# Fitting a nanobody to a NIPSNAP domain

This site poses a problem of mixed chemistry: a binder must cover nonpolar side chains without leaving nearby charged groups short of partners. The target is a NIPSNAP domain-containing protein from Chloroflexota, and the binder is a nanobody. All structures here are computed, so read every effect on binding as a prediction, not a measurement.

Target sequence: MAILQRRIFYGKVGKGAELIEHVRRMDAIMTDHGVVNSMKVLSDFNSGRTDRTDRIVVEFRYDSLSDMESVETQMLTEPGSQKDFDEFVAGLGELIHHSEVEHWRLHS

Starting nanobody: EVQLVESGGGLVQAGGSLRLSCAASGSLLEFALVGWYRQAPGKQRVVVASIGRYGGIYYSNSVKGRFTISRDNAKNTVYLQMNSLKPEDTAVYYCWLYDYTLKRYWGQGTQVTVSS

Here is the predicted structure of the unmutated complex.
């Protein structure tokens, strides 16, 4: 069962453009450590709510729960990628107030 | 704020066994990964083992076949069974968690000393 993971970043006022550029580092880190994933970056527009203008969504698709967990284990525990993701998370602290994660099953 | 409390460290002779425990103040089901790092004197912290929410397990090469990580979600506790201990396993062992927002939490550490 394919899985869609959505990482929802709630940007500080006026930080949306900077946040878009920052989240691209997630794909760059994964690629540098040999993980190919179809990452998509979405920005909220025209939703009729002012509290969502700096919200950025990053989507990852995985072939299964086990594939998702294998990638997460590699990225978050191996020394090179762990250091890179720690630096990425530190940079997020300057840009967001809050983040959330959603996991969706993809039905075909 | 999640809090982590390690226990089970101590002095043991080479070839012996110890079981480390790490109790979390919140539900382990809120975390993507949980595991153990160790830091030998004068060295950097390095990963020992991790276990994912869905049961994926990683061991460093230096502990494969000797250490077993497990988790008890009902008790919000992670275990590290350490068998066939060697002097090079001497270190402070740290429990850690990663949540799905990529935030990492550390315990205070527990000393493991393996004498020859």
């Amino acid at each position: 069962m394919a899985i869609l993971q959505r990482r929802i970043f709630y940007g500080k006022v006026g930080k949306g453009a900077e946040l878009i550029e920052h989240v691209r580092r997630m794909d760059a880190i994964m690629t540098d450590h040999g993980v190919v994933n179809s990452m998509k970056v979405l920005s909220d527009f025209n939703s009729g709510r002012t509290d969502r203008t700096d919200r950025i969504v990053v989507e990852f698709r995985y072939d299964s729960l086990s594939d998702m967990e294998s990638v997460e284990t590699q990225m978050l525990t191996e020394p090179g990628s762990q250091k890179d993701f720690d630096e990425f998370v530190a940079g997020l602290g300057e840009l967001i107030h809050h983040s959330e994660v959603e996991h969706w099953r993809l039905h075909s | 704020e999640v809090q982590l409390v390690e226990s089970g460290g101590g002095l043991v002779q080479a070839g012996g066994s110890l079981r480390l425990s790490c109790a979390a103040s919140g539900s382990l089901l809120e975390f993507a990964l949980v595991g153990w790092y160790r830091q030998a004197p004068g060295k950097q912290r390095v990963v020992v083992a991790s276990i994912g929410r869905y049961g994926g397990i990683y061991y460093s090469n230096s502990v494969k076949g000797r250490f077993t990580i497990s988790r008890d979600n009902a008790k919000n506790t992670v275990y590290l069974q350490m068998n066939s201990l060697k002097p090079e396993d001497t270190a402070v062992y740290y429990c850690w968690l990663y949540d799905y927002t990529l935030k990492r939490y550390w315990g205070q550490g527990t000393q493991v000393t393996v004498s020859s």

Numbering is sequential along each chain and follows no antibody scheme. Initially, the binder's CDR2 backbone hydrogen-bonds to target Glu69, while binder Leu33, Tyr98 and Leu102 gather around target Leu76. In CDR3, the Tyr100 backbone bonds to target Arg7, and Arg104 forms a salt bridge with target Asp86. Each variant is built on the current lead, the best design so far.

1. The I57L/T101V variant may well bind less tightly than the starting design, by prediction. Binder position 57 makes no lasting contact either way. At 101, a threonine that grazes target Arg7, Ser99 and Val101 becomes a valine resting on Ser99. Contacts elsewhere are both gained and lost, leaving no clear cause. Neither mutation is kept.

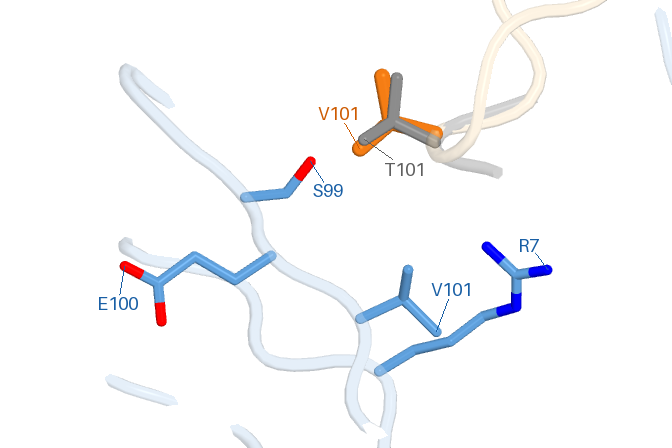
T101V near target Arg7, Ser99 and Val101, with the old side chain gray, the new one orange and target residues blue. These views use one predicted model apiece and draw its polar contacts as dashes; some don't hold up in repeat predictions, and the text doesn't count them.

2. Relative to the current lead, A32M/G56Y strengthens the predicted association. In CDR1, methionine lies against target Glu72 and Leu76, where alanine had little reach. Binder Tyr56 retains the backbone bond to target Glu69 and adds a ring against Glu69, Ser70 and Thr73. Both mutations plausibly help by covering more of the helix, and both are carried forward.

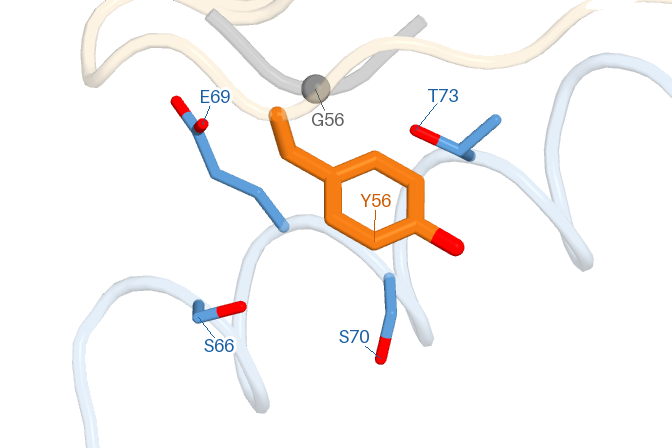
G56Y beside target Glu69, Ser70 and Thr73.

3. The L33F/Y56L/L102H variant is expected to bind far worse. It alters two binder leucines that touch target Leu76, along with the ring over target Thr73. No reliable bound structure emerges, so contacts cannot identify the cause. The current lead stands.

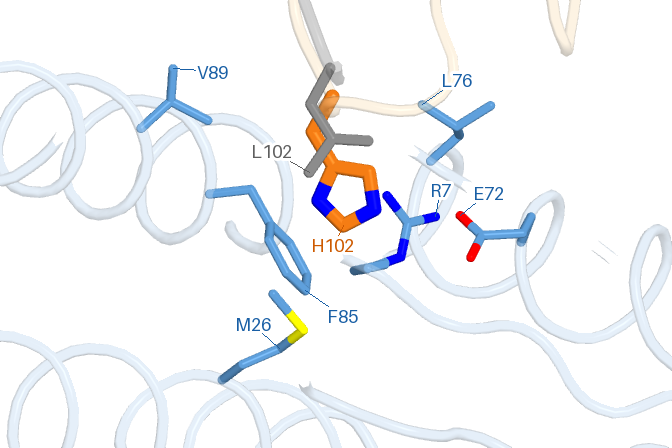
L102H with target Arg7, Leu76, Phe85 and Val89.

4. Against the target, Y54R/Y56H/T101V is predicted to perform far worse than the current lead. Binder Arg54 loses tyrosine's contact with target Met68, and His56 no longer reaches target Thr73, while the new valine meets target Glu100. The backbone bonds to target Glu69 survive, suggesting that they cannot sustain the fit alone. The variant is dropped.

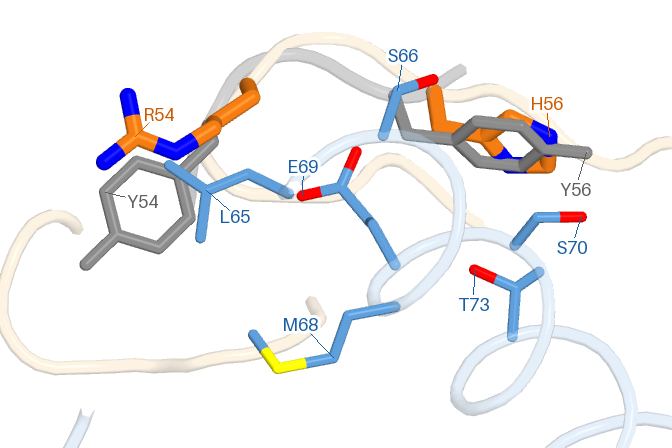
Y56H and Y54R along target Leu65, Met68, Glu69 and Thr73.

5. As modelled, G55P/Y98N may well bind far less tightly than the current lead. Proline has no amide hydrogen, which probably explains why binder position 55 loses its backbone bond to target Glu69. Binder Asn98 still touches target Leu76 but lacks tyrosine's hydrogen bond to that residue's backbone. New bonds there from binder Tyr37 and Arg104 apparently do not compensate, and the pair is discarded.

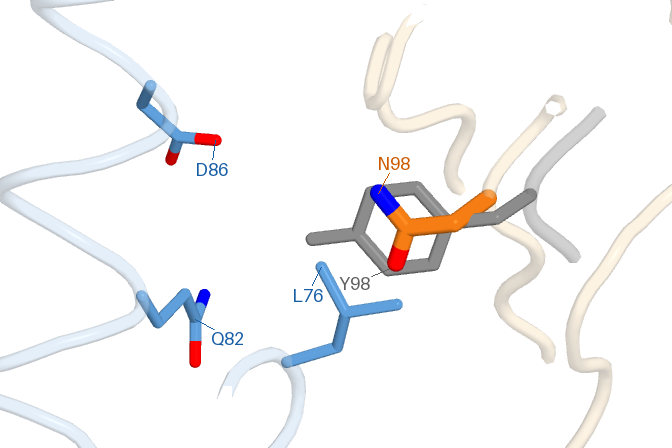
Y98N near target Leu76, Gln82 and Asp86.

6. Compared with the current lead, L33I/Y54K greatly weakens the computed association. Binder Leu33 had touched target Leu76, and Tyr54 had covered target Leu65, Met68 and Glu69. Lysine may be a poor substitute for a ring on that partly nonpolar patch, but without a dependable structure this remains a guess. Neither change is retained.

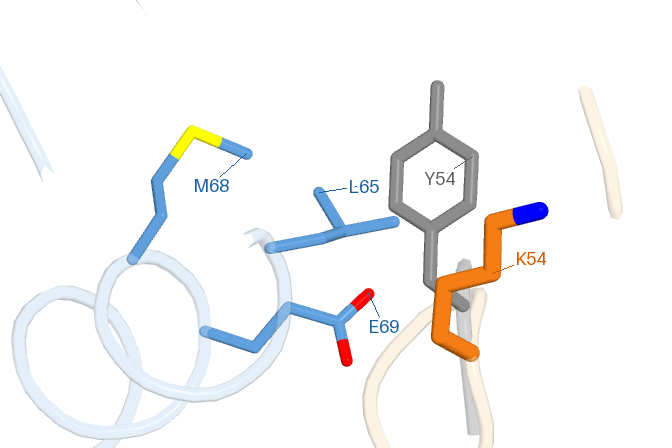
Y54K with target Leu65, Met68 and Glu69.

7. The G55F/Y98H/Y100G variant probably binds far worse, according to the prediction. Binder Phe55 loses the bond to target Glu69, and His98 the bond to target Leu76. Binder Gly100 keeps its backbone link to target Arg7 but has no side chain to cover target Val101 and His103. Any of these losses could matter, and the current lead stays.

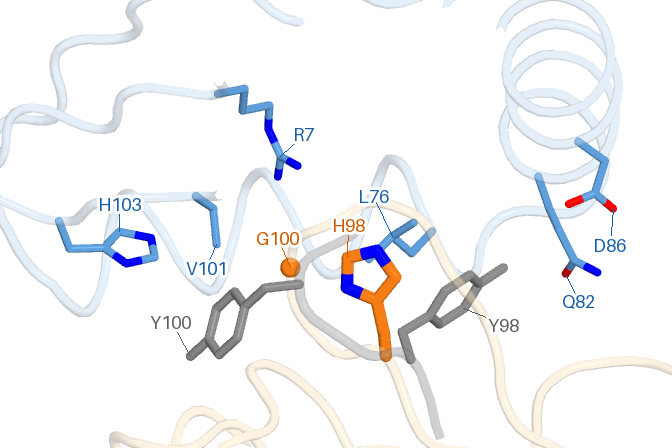
Y100G and Y98H with target Arg7, Leu76, Val101 and His103.

8. The R53Q/R104N variant is computed to perform worse than the current lead. Binder position 53 holds target Glu69 through its backbone, which glutamine preserves. Binder Asn104 trades the salt bridge with target Asp86 for a hydrogen bond and leaves target Gln82. Its shorter reach may contribute, as may contacts lost around target Leu76. Both arginines remain.

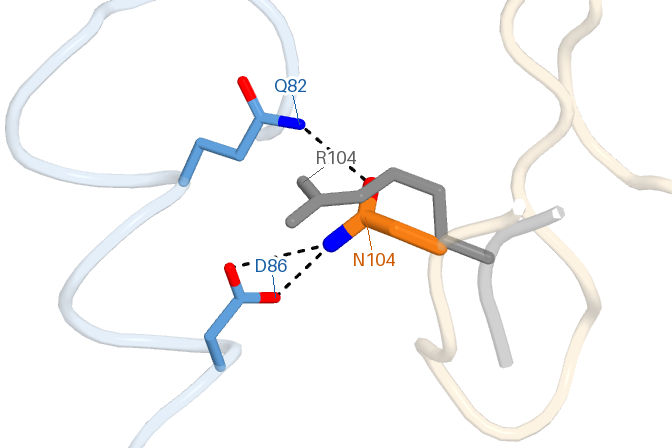
R104N beside target Gln82 and Asp86.

9. By prediction, S50Y/Y56T may well bind much less tightly than the current lead. Binder Tyr50 engages target Thr73 and Thr77, which serine only skimmed, and hydrogen-bonds to Thr77. Binder Thr56 adds a bond to target Glu69 but gives up Ser70 and Thr73. Binder Val47, Tyr54 and Tyr58 also lose contacts, so the new bonds may come at the expense of packing. The pair is set aside.

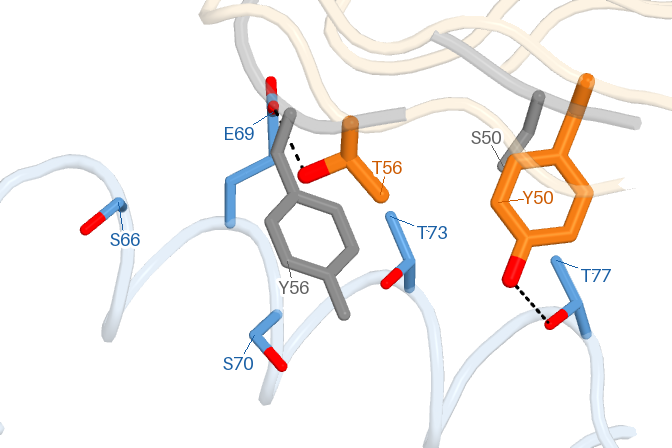
Y56T and S50Y along target Glu69, Ser70, Thr73 and Thr77.

10. Relative to the current lead, Y56S/Y98I leaves the predicted association about the same. Binder Ser56 covers less of the helix but hydrogen-bonds to target Thr73. Binder Ile98 stays against target Leu76, and although it cannot bond to that residue's backbone, binder Arg104 now does. These exchanges may balance, and the current lead is unchanged.

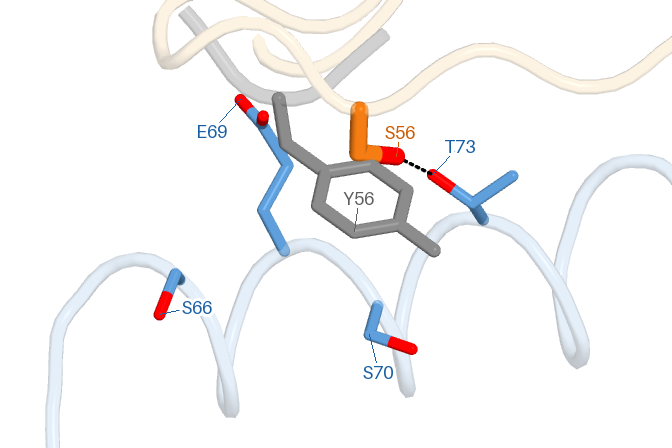
Y56S near target Glu69, Ser70 and Thr73.

11. The L33Y/R53A variant is expected to bind worse. Binder Ala53 preserves the backbone bond to target Glu69. Binder Tyr33 extends beyond target Leu76 to Glu69 and Glu72, hydrogen-bonding to the latter, but binder Met32 loses its hold on Glu72 and Leu76. The ring may be displacing its neighbor. Neither mutation advances.

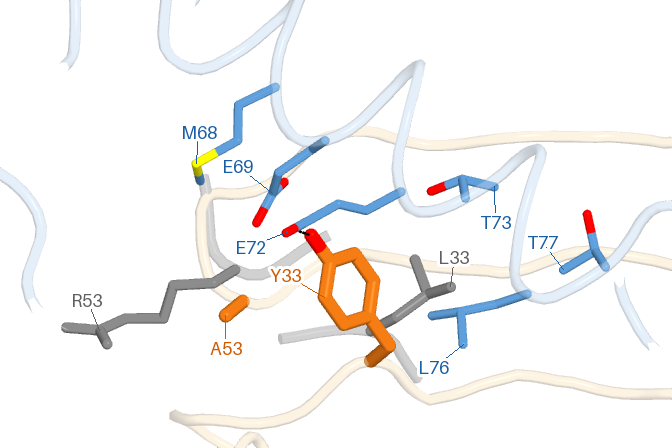
L33Y and R53A with target Glu69, Glu72 and Leu76.

12. Against the target, G52A/Y98I is predicted to perform better than the current lead. The methyl group of binder Ala52 settles against target Glu69, which glycine hardly reached. Binder Ile98 again offers target Leu76 a nonpolar partner, while binder Arg104 takes over the bond to its backbone. Y98I has appeared only alongside other mutations, so credit cannot be divided. This becomes the current lead.

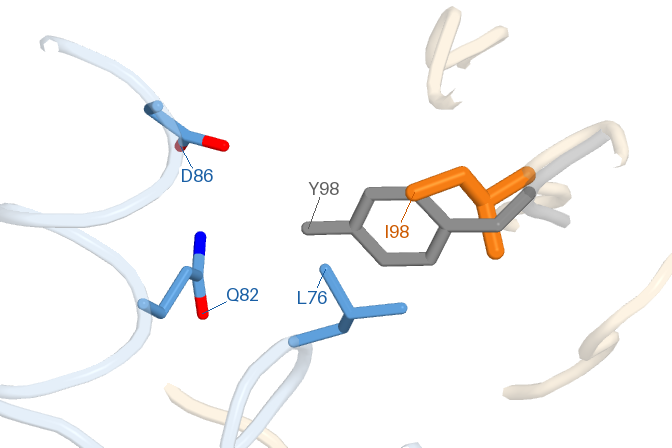
Y98I near target Leu76, Gln82 and Asp86.

13. As modelled, Y54L/Y56L may well bind less tightly than the current lead. Binder Leu54 keeps tyrosine's contacts with target Leu65 and Glu69, but Leu56 loses target Thr73 and the backbone bond to Glu69. Removing both rings may leave CDR2 less well seated, and the variant is not kept.

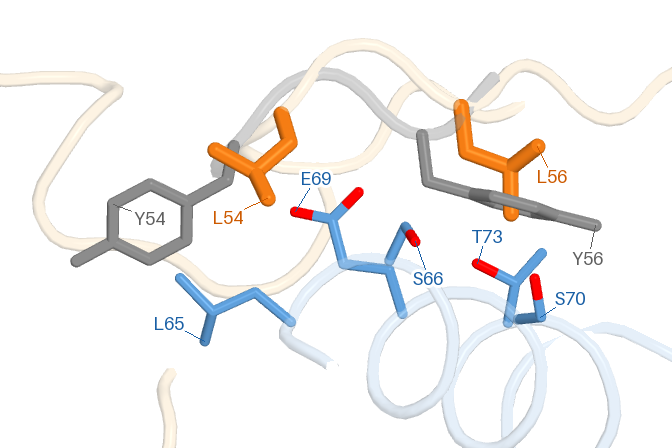
Y56L and Y54L along target Leu65, Glu69, Ser70 and Thr73.

14. Relative to the current lead, A52K/L102K sharply weakens the computed association. Binder Ala52 had sat against target Glu69, and Leu102 against target Arg7, Leu76 and Val89. Long, charged lysines could crowd the first site and disfavor the largely nonpolar second, though no trustworthy structure confirms either idea. Both are rejected.

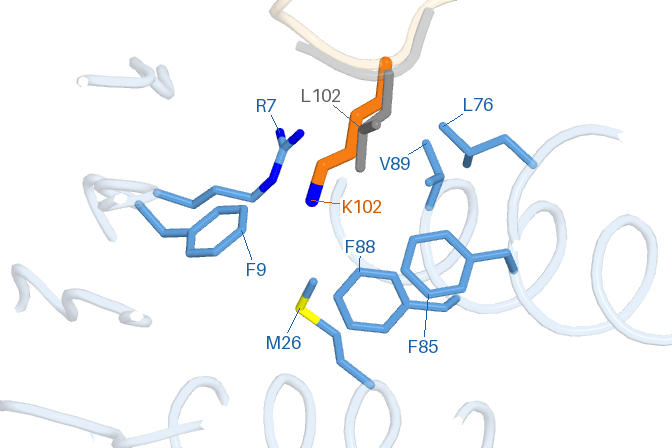
L102K, laid onto the earlier design's pose, with target Arg7, Leu76, Phe85 and Val89.

15. The L102W/R104Y variant probably binds about equally, by prediction. Binder Trp102 leaves target Leu76 but reaches Met26, Phe85 and Phe88, a nonpolar group suited to its broad ring. Binder Tyr104 forfeits arginine's salt bridge to target Asp86 and its bond to the Leu76 backbone. A gain may be cancelling a loss, and the current lead stands.

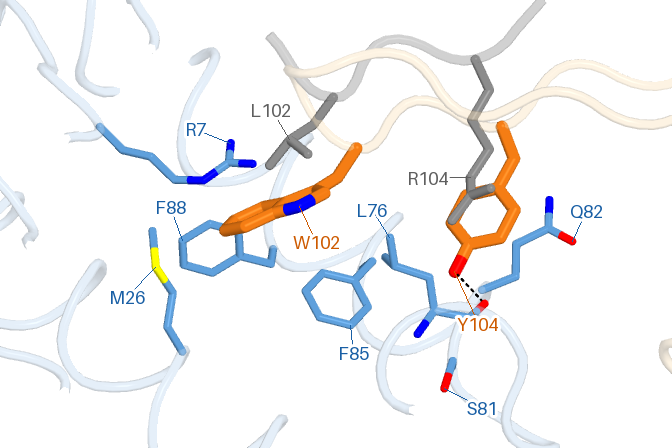
L102W and R104Y with target Met26, Gln82, Phe85 and Phe88.

16. The S50N/Y54R/Y100R variant is computed to perform far worse than the current lead. Binder Ser50 had made only glancing contact, but the arginines replace rings lying on target Leu65 and Glu69, and on Val101 and His103. Added charge may suit these surfaces poorly, although the complex is too uncertain to tell. Nothing is carried forward.

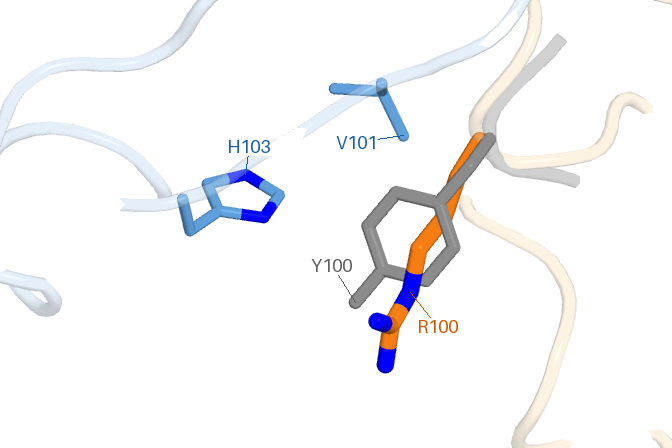
Y100R beside target Val101 and His103.

17. By prediction, L33I/Y56L/L102W may well bind more tightly than the current lead. Binder Ile33 keeps target Thr73 and Leu76, while Leu56 holds target Glu69 and Ser70 but releases Thr73. Binder Trp102 leaves target Arg7 and Val89 to nestle among Met26, Ile29, Met30, Met75, Leu76, Phe85 and Phe88. Burying this ring is a plausible source of the gain, though binder Tyr54 also acquires a hydrogen bond to target His103. All three mutations enter the current lead.

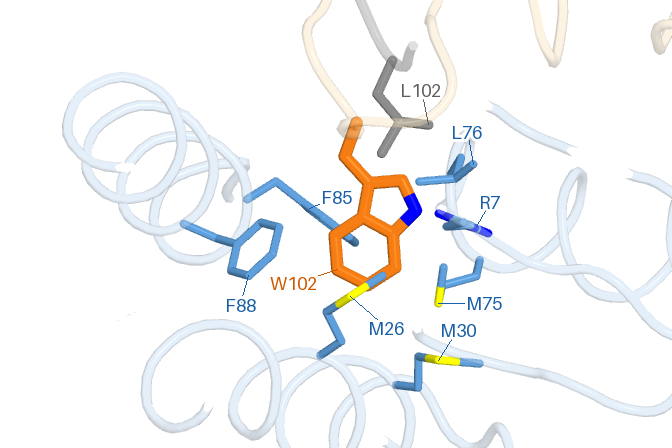
L102W among target Met26, Met30, Met75, Leu76, Phe85 and Phe88.

18. Compared with the current lead, A52R/T101P greatly weakens the predicted association. Binder Ala52 had touched target Glu69, and Thr101 target Leu92. Arginine may be too bulky, or proline may distort CDR3, but no credible bound arrangement is available to distinguish these explanations. The pair is dropped.

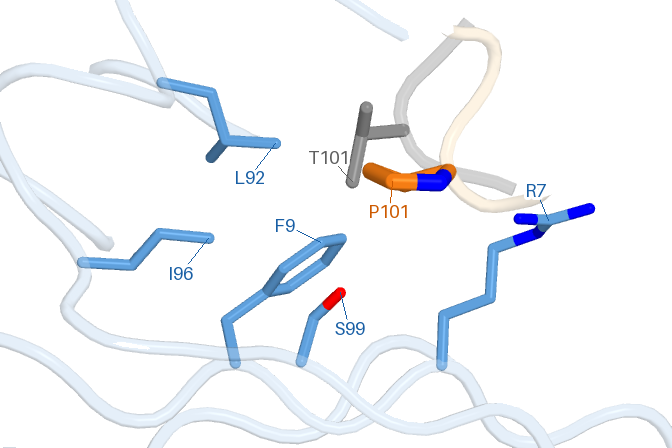
T101P near target Leu92, Ile96 and Ser99.

19. The F31K/L56Y/T101V variant is expected to bind worse. Binder position 31 has no stable contact before or after, and Tyr56 regains target Thr73. The new valine loses threonine's contact with target Leu92, while binder Tyr54 parts from target His103 and Trp102 from target Ile29. These losses may outweigh new hydrogen bonds from binder Tyr37, and the current lead stays.

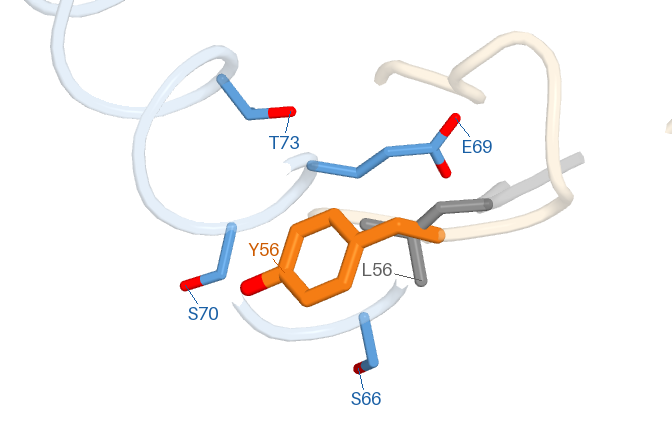
L56Y beside target Glu69, Ser70 and Thr73.

The best design overall is variant 17, which is predicted to bind far better than the starting nanobody and differs from it by A32M, L33I, G52A, G56L, Y98I and L102W.

Final sequence: EVQLVESGGGLVQAGGSLRLSCAASGSLLEFMIVGWYRQAPGKQRVVVASIARYGLIYYSNSVKGRFTISRDNAKNTVYLQMNSLKPEDTAVYYCWLIDYTWKRYWGQGTQVTVSS

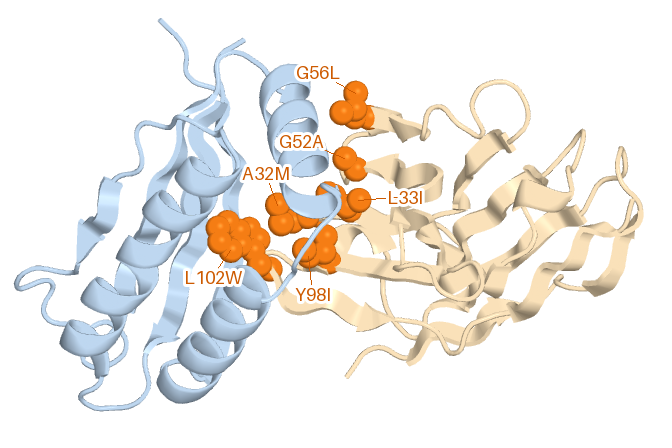
The final complex, with the target pale blue, the binder pale orange and side chains that differ from the start as orange spheres.

For this target, the predictions favor a nonpolar center held between polar anchors. A large aromatic side chain at binder position 102 fills the pocket around target Met26, Phe85 and Phe88, while binder Met32, Ile33 and Ile98 surround target Leu76. On one side, the backbone of binder residues 53 to 56 grips target Glu69, accompanied by a small alanine at 52 and glycine at 55. On the other, the long binder Arg104 hydrogen-bonds to target Gln82 and the Leu76 backbone. Tyrosines are favored at binder positions 54 and 100, whereas 56 accepts tyrosine, leucine or serine, depending on the accompanying mutations.

The predictions disfavor variants with long, charged residues at binder position 52, aromatic rings at 33, lysine or histidine at 102, or replacements for Tyr54, Gly55, Tyr100 or Thr101. Because every variant combines mutations, each of these preferences is an inference from combinations.